# Side-chain changes in a nanobody against a UPF0175 family protein

The target is a small protein of the UPF0175 family. Its site comprises two helical stretches and the loop between them.

Target sequence: MGTIDLPTGVYEALNVPEDEREDVVRRELAVALYREGILSVGKARELSGLSRREFHRLLGEREVDRHYTAAELDEDFEYARR

Starting nanobody sequence: EVQLVESGGRLVRTGGSLRLSCAASGSTFSRYNMGWFRQAPGKEREVVALIDYNGRTTWHADFVKGRFTISRDNAKNTVYLQMNSLKPEDTAVYYCAALDIYTWDEYWGQGTQVTVSS

The predicted pose of the binder on its target:
Amino acid sequence: MGTIDLPTGVYEALNVPEDEREDVVRRELAVALYREGILSVGKARELSGLSRREFHRLLGEREVDRHYTAAELDEDFEYARR
Amino acid sequence: EVQLVESGGRLVRTGGSLRLSCAASGSTFSRYNMGWFRQAPGKEREVVALIDYNGRTTWHADFVKGRFTISRDNAKNTVYLQMNSLKPEDTAVYYCAALDIYTWDEYWGQGTQVTVSS
């Protein structure tokens, strides 16, 4: 498992309850890395800790464009029917 | 919410061609991945072809590759299925489907009948 440390002053400045800070940081980082093409949608979702439906809804809330491979397109239709 | 209406299904001869259309009404057509599905009597509905929301990526089932082509025109809120080299086994009700790329809400048309005669 890789780790990244935030400077204490930055961590303490996060405007969320302390017990939510790690989740918020993971989610925003996942979105940013996906948007920039640094992570695949699957790895970004893994980083976020969210379910498939939760992560895709988050991408919509952040107005992040989707880029589909043919396999991903087929998978989304198959998953939606579950 | 989106409403989908298929059209263009009719009787054609083996080897013939047909173009199906699916008109979408409602906002934000460009937010939906679109697909064509078909269901023959006594069989389960199966995916025929898919196209992503911006029209860049398509997927076609192996049984139609080289014969059917999905396309979309976002200015007209319409998705198409061009069907060439039709065979009797292509006889089915063809359904248009829309999938919201973020919520995965799914919407279906009522279908259009395609019949391919020998």

All structures and outcomes here are computed predictions, untested by experiment. Numbering runs sequentially along each chain and follows no antibody scheme.

At the start, the nanobody's Asn33, Phe37, Leu50 and Leu99 surround target Phe77. CDR2 lies along the target's loop around Tyr68, while CDR3 reaches the helix carrying target Arg53 and His56. Each candidate is made from the best design so far, the incumbent, and compared with it.

## 1. G35T

Gly35 in CDR1, which only grazes target Phe77, becomes threonine. The candidate ranks far worse than the starting design and has no reliable bound pose. There may be no room for a branched side chain so near the ring.

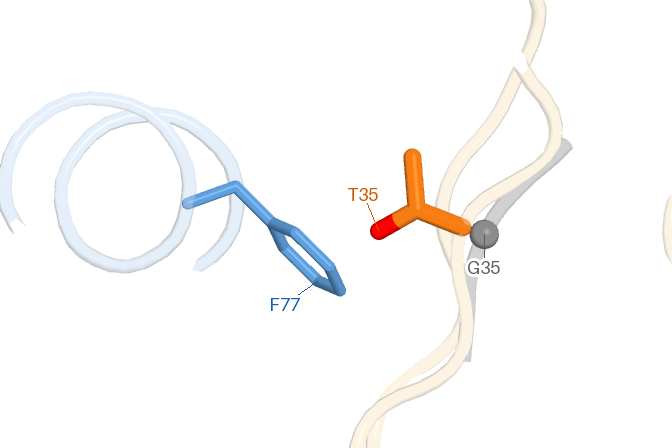
G35T laid onto the earlier design's pose, with the old residue gray, the new side chain orange and target Phe77 blue. Throughout, dashed lines are the polar contacts of just the one model drawn; the text goes by what most predictions agree on, which may be fewer bonds.

## 2. L99F

Phenylalanine replaces Leu99, a CDR3 residue resting against target Asp76, Phe77 and Ala80. This is predicted to diminish binding sharply, so leucine stays. The nanobody can no longer be placed with confidence, perhaps because a rigid ring overfills the space against the helix.

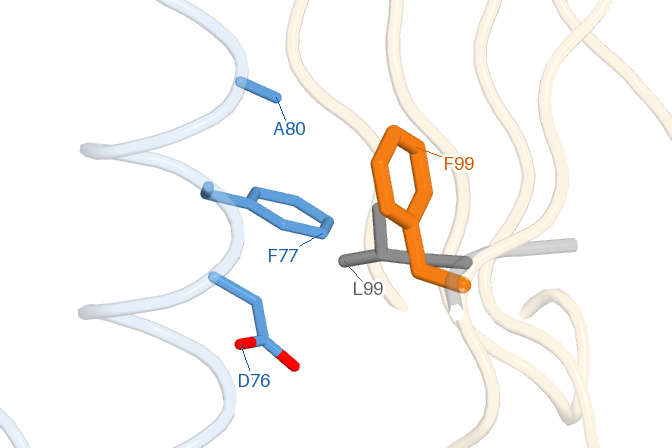
L99F beside target Asp76, Phe77 and Ala80.

## 3. L50K

Leu50 in CDR2 contacts target Leu73, Asp74 and Phe77, and here becomes lysine. The candidate scores far below the incumbent, and no convincing complex emerges. Although target Asp74 offers an opposite charge, burying lysine between two hydrophobic residues probably costs too much.

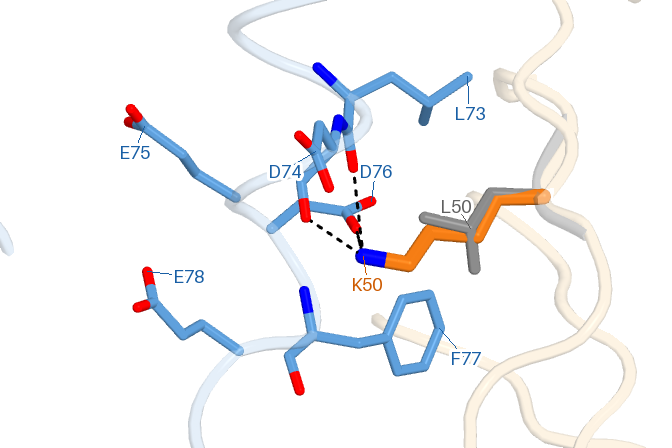
L50K with the target stretch from Leu73 to Glu78.

## 4. W104Y

Tyrosine takes the place of CDR3's Trp104, which lies against target Arg52, Arg53, His56, Asp76 and Tyr79 and hydrogen-bonds to that aspartate. The change is expected to enhance affinity and is kept. Tyr104 retains all five neighbours and the bond to Asp76, and adds a hydrogen bond to target His56. Either that bond or an easier fit for the smaller ring could account for the gain.

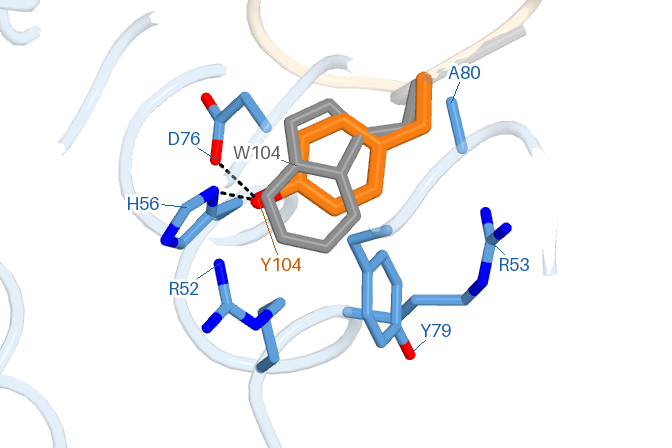
W104Y among target Arg52, Arg53, His56, Asp76 and Tyr79.

## 5. Y104L

The new Tyr104, hydrogen-bonded to target His56 and Asp76, now becomes leucine. This candidate ranks better and takes over as incumbent.

Leu104 touches the same five target residues with neither hydrogen bond, so those bonds appear dispensable. Nearby, binder Asp105 gains a salt bridge to target Arg53, and contact with target Ala80 passes from binder Leu99 to Glu106. A compact hydrophobic side chain may let CDR3 settle more comfortably against both helices.

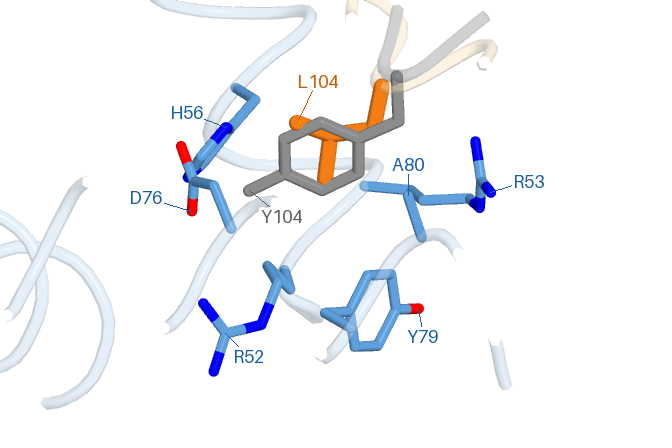
Y104L among target Arg52, Arg53, His56, Asp76 and Tyr79.

## 6. I101Y

In the incumbent, Ile101 of CDR3 leans on target Arg66 and bonds to it through its own backbone. With tyrosine here, the design scores far lower, and isoleucine is retained. Tyr101 still touches the arginine, but the backbone hydrogen bond is gone, as is binder Tyr102's packing against it. The bulky ring seems to push the loop out of position.

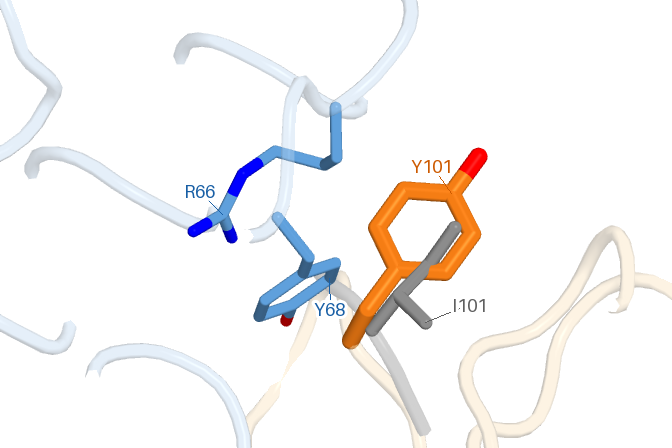
I101Y near target Arg66 and Tyr68.

## 7. L50I

Binder Leu50, against target Leu73, Asp74 and Phe77, is exchanged for its isomer isoleucine. The change is expected to reduce affinity and is dropped. Ile50 keeps both hydrophobic partners but misses Asp74, and binder Thr57 stops packing against target Tyr68. Shape seems to matter alongside hydrophobicity, with branching next to the backbone fitting less well.

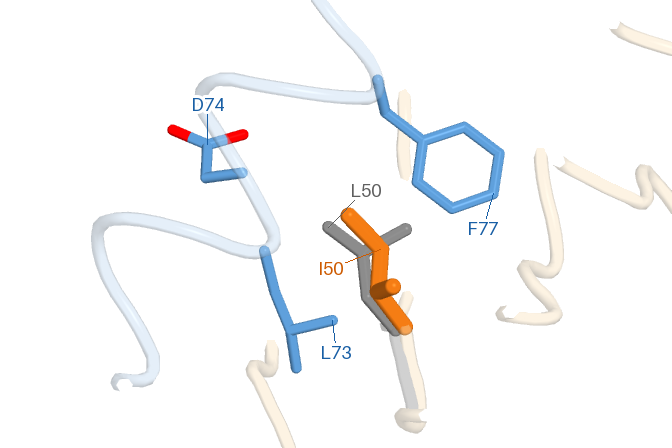
L50I facing target Leu73, Asp74 and Phe77.

## 8. W59F

Trp59 in CDR2 covers target Ala70 and Asp74, and is trimmed to phenylalanine. The candidate ranks about level with the incumbent, which stays. Phe59 reaches the same two residues, suggesting that a single ring covers this patch adequately.

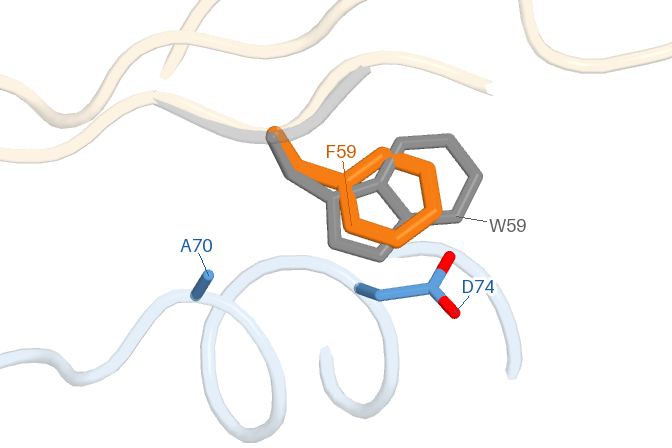
W59F beside target Ala70 and Asp74.

## 9. E106W

Glu106 in CDR3, which touches target Ala80, becomes tryptophan. The result scores below the incumbent and is set aside. Trp106 spreads over target Phe77, Ala80 and Arg81, and binder Leu99 regains Ala80. However, binder Ile101 loses its backbone bond to target Arg66, and Leu104 loses target Asp76. The wider contact apparently fails to repay the disturbance along CDR3.

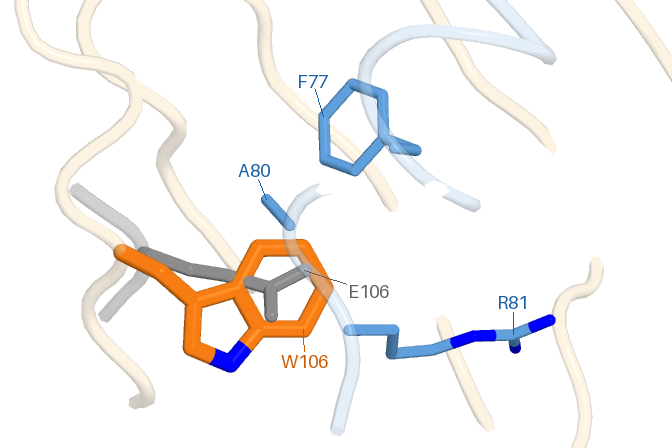
E106W with target Phe77, Ala80 and Arg81.

## 10. I101S

Serine replaces binder Ile101, which holds target Arg66 through both packing and a backbone hydrogen bond. This is predicted to diminish binding, so the incumbent stands. Ser101 keeps the bond but loses the packing, and a new hydrogen bond from binder Tyr53 to target Asp65 does not compensate. Serine is probably too small to cover the arginine, where tyrosine seems too large to preserve the bond.

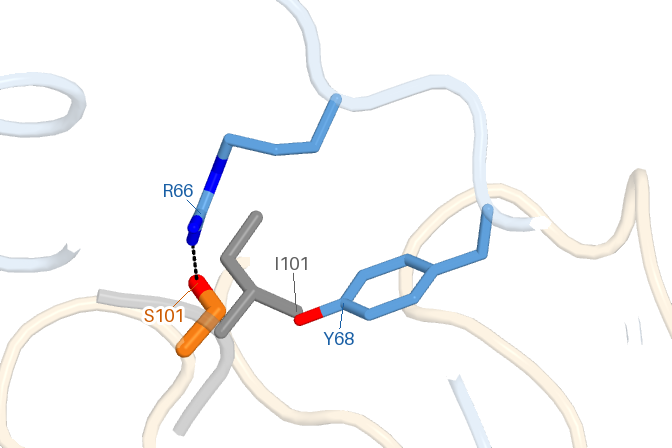
I101S near target Arg66 and Tyr68.

## 11. G35F

Binder Gly35, at the fringe of target Phe77, is changed to phenylalanine. The candidate ranks far worse and yields no trustworthy pose. Since a small polar side chain and a large aromatic one both fail, the position likely needs the space or backbone freedom that glycine provides.

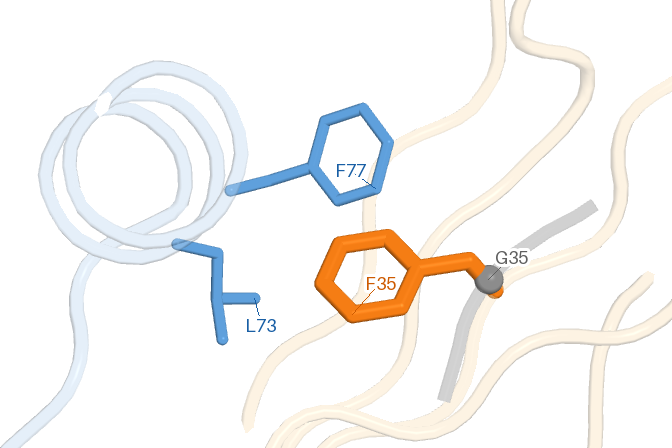
G35F beside target Leu73 and Phe77.

## 12. M34L

Met34 in CDR1 makes only glancing contact with target Phe77. Changing it to leucine leaves predicted binding essentially unchanged, and methionine is retained. Leu34 is just as marginal to the interface, as expected of a position that usually points into the nanobody's core.

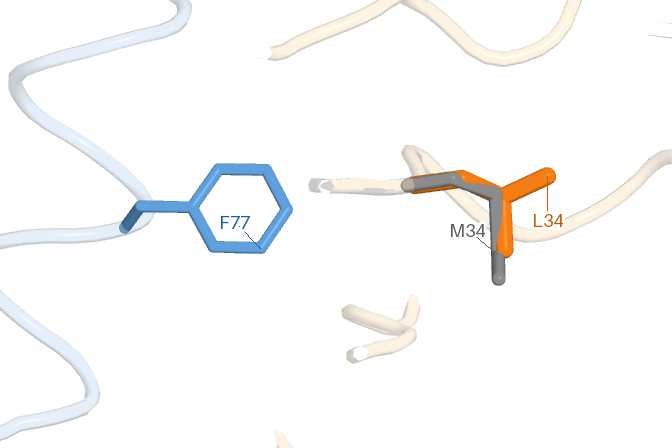
M34L with target Phe77.

## 13. L104H

Histidine replaces binder Leu104 amid target Arg52, Arg53, His56, Asp76 and Tyr79. The change is expected to reduce affinity greatly and is discarded. Of those five partners, His104 keeps only His56, to which it hydrogen-bonds. Binder Thr103 and Asp105 both lose their polar links to target Arg53, although Leu99 picks up target Ala80 and Ile101 target Tyr68. The polar imidazole probably fails to settle between the helices as tryptophan, tyrosine and leucine do.

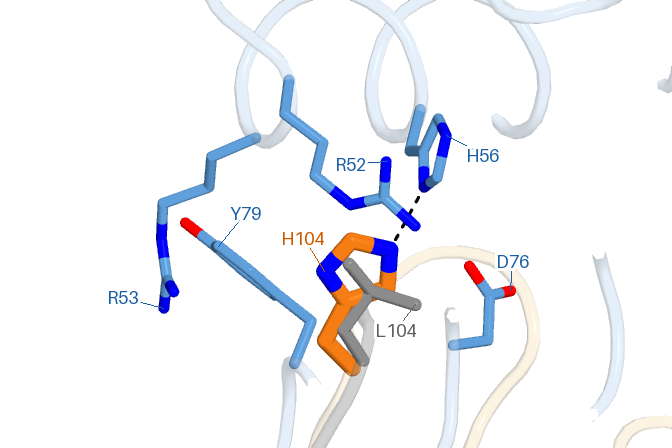
L104H with target Arg52, Arg53, His56, Asp76 and Tyr79.

## 14. W59L

Binder Trp59, over target Ala70 and Asp74, becomes leucine. The two designs score about the same, so tryptophan remains. The leucine preserves both contacts, and binder Ile101 adds one with target Tyr68. This patch appears to accept several hydrophobic shapes, aromatic or otherwise.

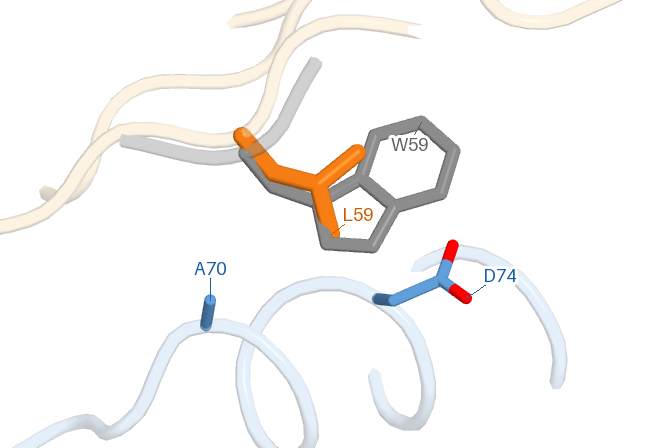
W59L beside target Ala70 and Asp74.

## 15. L99W

Binder Leu99, now touching target Asp76 and Phe77, is enlarged to tryptophan. The candidate scores far below the incumbent, with no dependable pose from which to read contacts. Together with the phenylalanine result, this suggests a space too tight for aromatic rings.

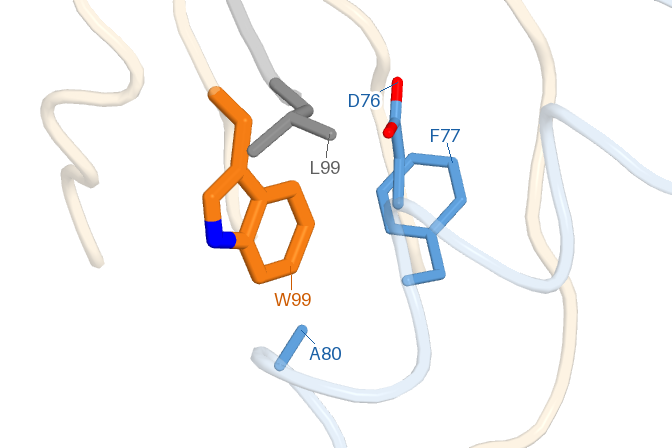
L99W beside target Asp76, Phe77 and Ala80.

## 16. Y102N

Tyr102 in CDR3 lies on target Leu59 and Gly60 and hydrogen-bonds to the backbone of target Val64. Replacing it with asparagine is predicted to boost binding, and the change is kept.

Asn102 trades those contacts for a backbone-to-backbone hydrogen bond with target Arg57 and a hydrogen bond to target Arg66. The backbone of binder Ile101 now also bonds to target His56, while target Asp65 gains a hydrogen bond from binder Tyr53 and a salt bridge with binder Arg56. Removing the ring plausibly lets both CDR2 and CDR3 engage this polar surface more closely.

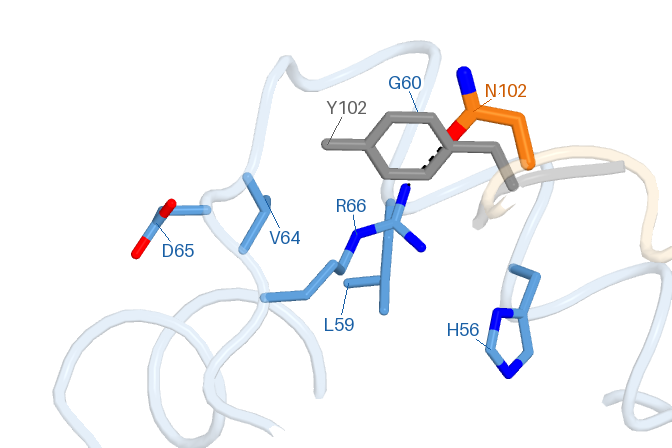
Y102N with target His56, Leu59, Gly60, Val64, Asp65 and Arg66.

## The resulting design

The best design overall carries Y102N/W104L. It ranks far better than the start, and its interface is predicted with confidence.

Final sequence: EVQLVESGGRLVRTGGSLRLSCAASGSTFSRYNMGWFRQAPGKEREVVALIDYNGRTTWHADFVKGRFTISRDNAKNTVYLQMNSLKPEDTAVYYCAALDINTLDEYWGQGTQVTVSS

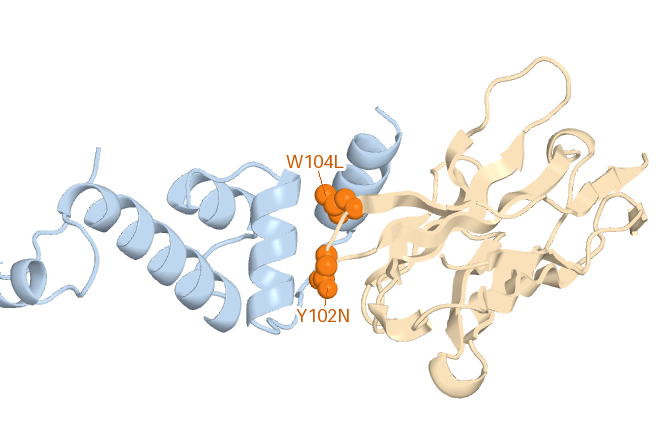
The whole final complex, with the target pale blue, the binder pale orange and the side chains that differ from the start as orange spheres.

## What this target wants from a binder

Around target Leu73 and Phe77, the predictions favor a snug hydrophobic fit: leucine at binder positions 50 and 99, and glycine at 35. They disfavor lysine or isoleucine at 50, aromatics at 99 and added bulk at 35. Binder Asn33, Phe37, Asp52, Tyr53 and Thr57 also line the interface, but their preferences are untested.

In CDR3, the favored side chains are a compact hydrophobe at 104, where leucine leads and histidine fares worst; a medium aliphatic residue at 101, against target Arg66; and a small polar asparagine at 102. These come with salt bridges from binder Asp105 to target Arg53 and from binder Arg56 to target Asp65.

Binder positions 34 and 59 tolerate the hydrophobic alternatives tried. Large rings at 101 or 106 are best avoided, since in these models they cost CDR3 existing contacts, even when the ring itself touches more of the target.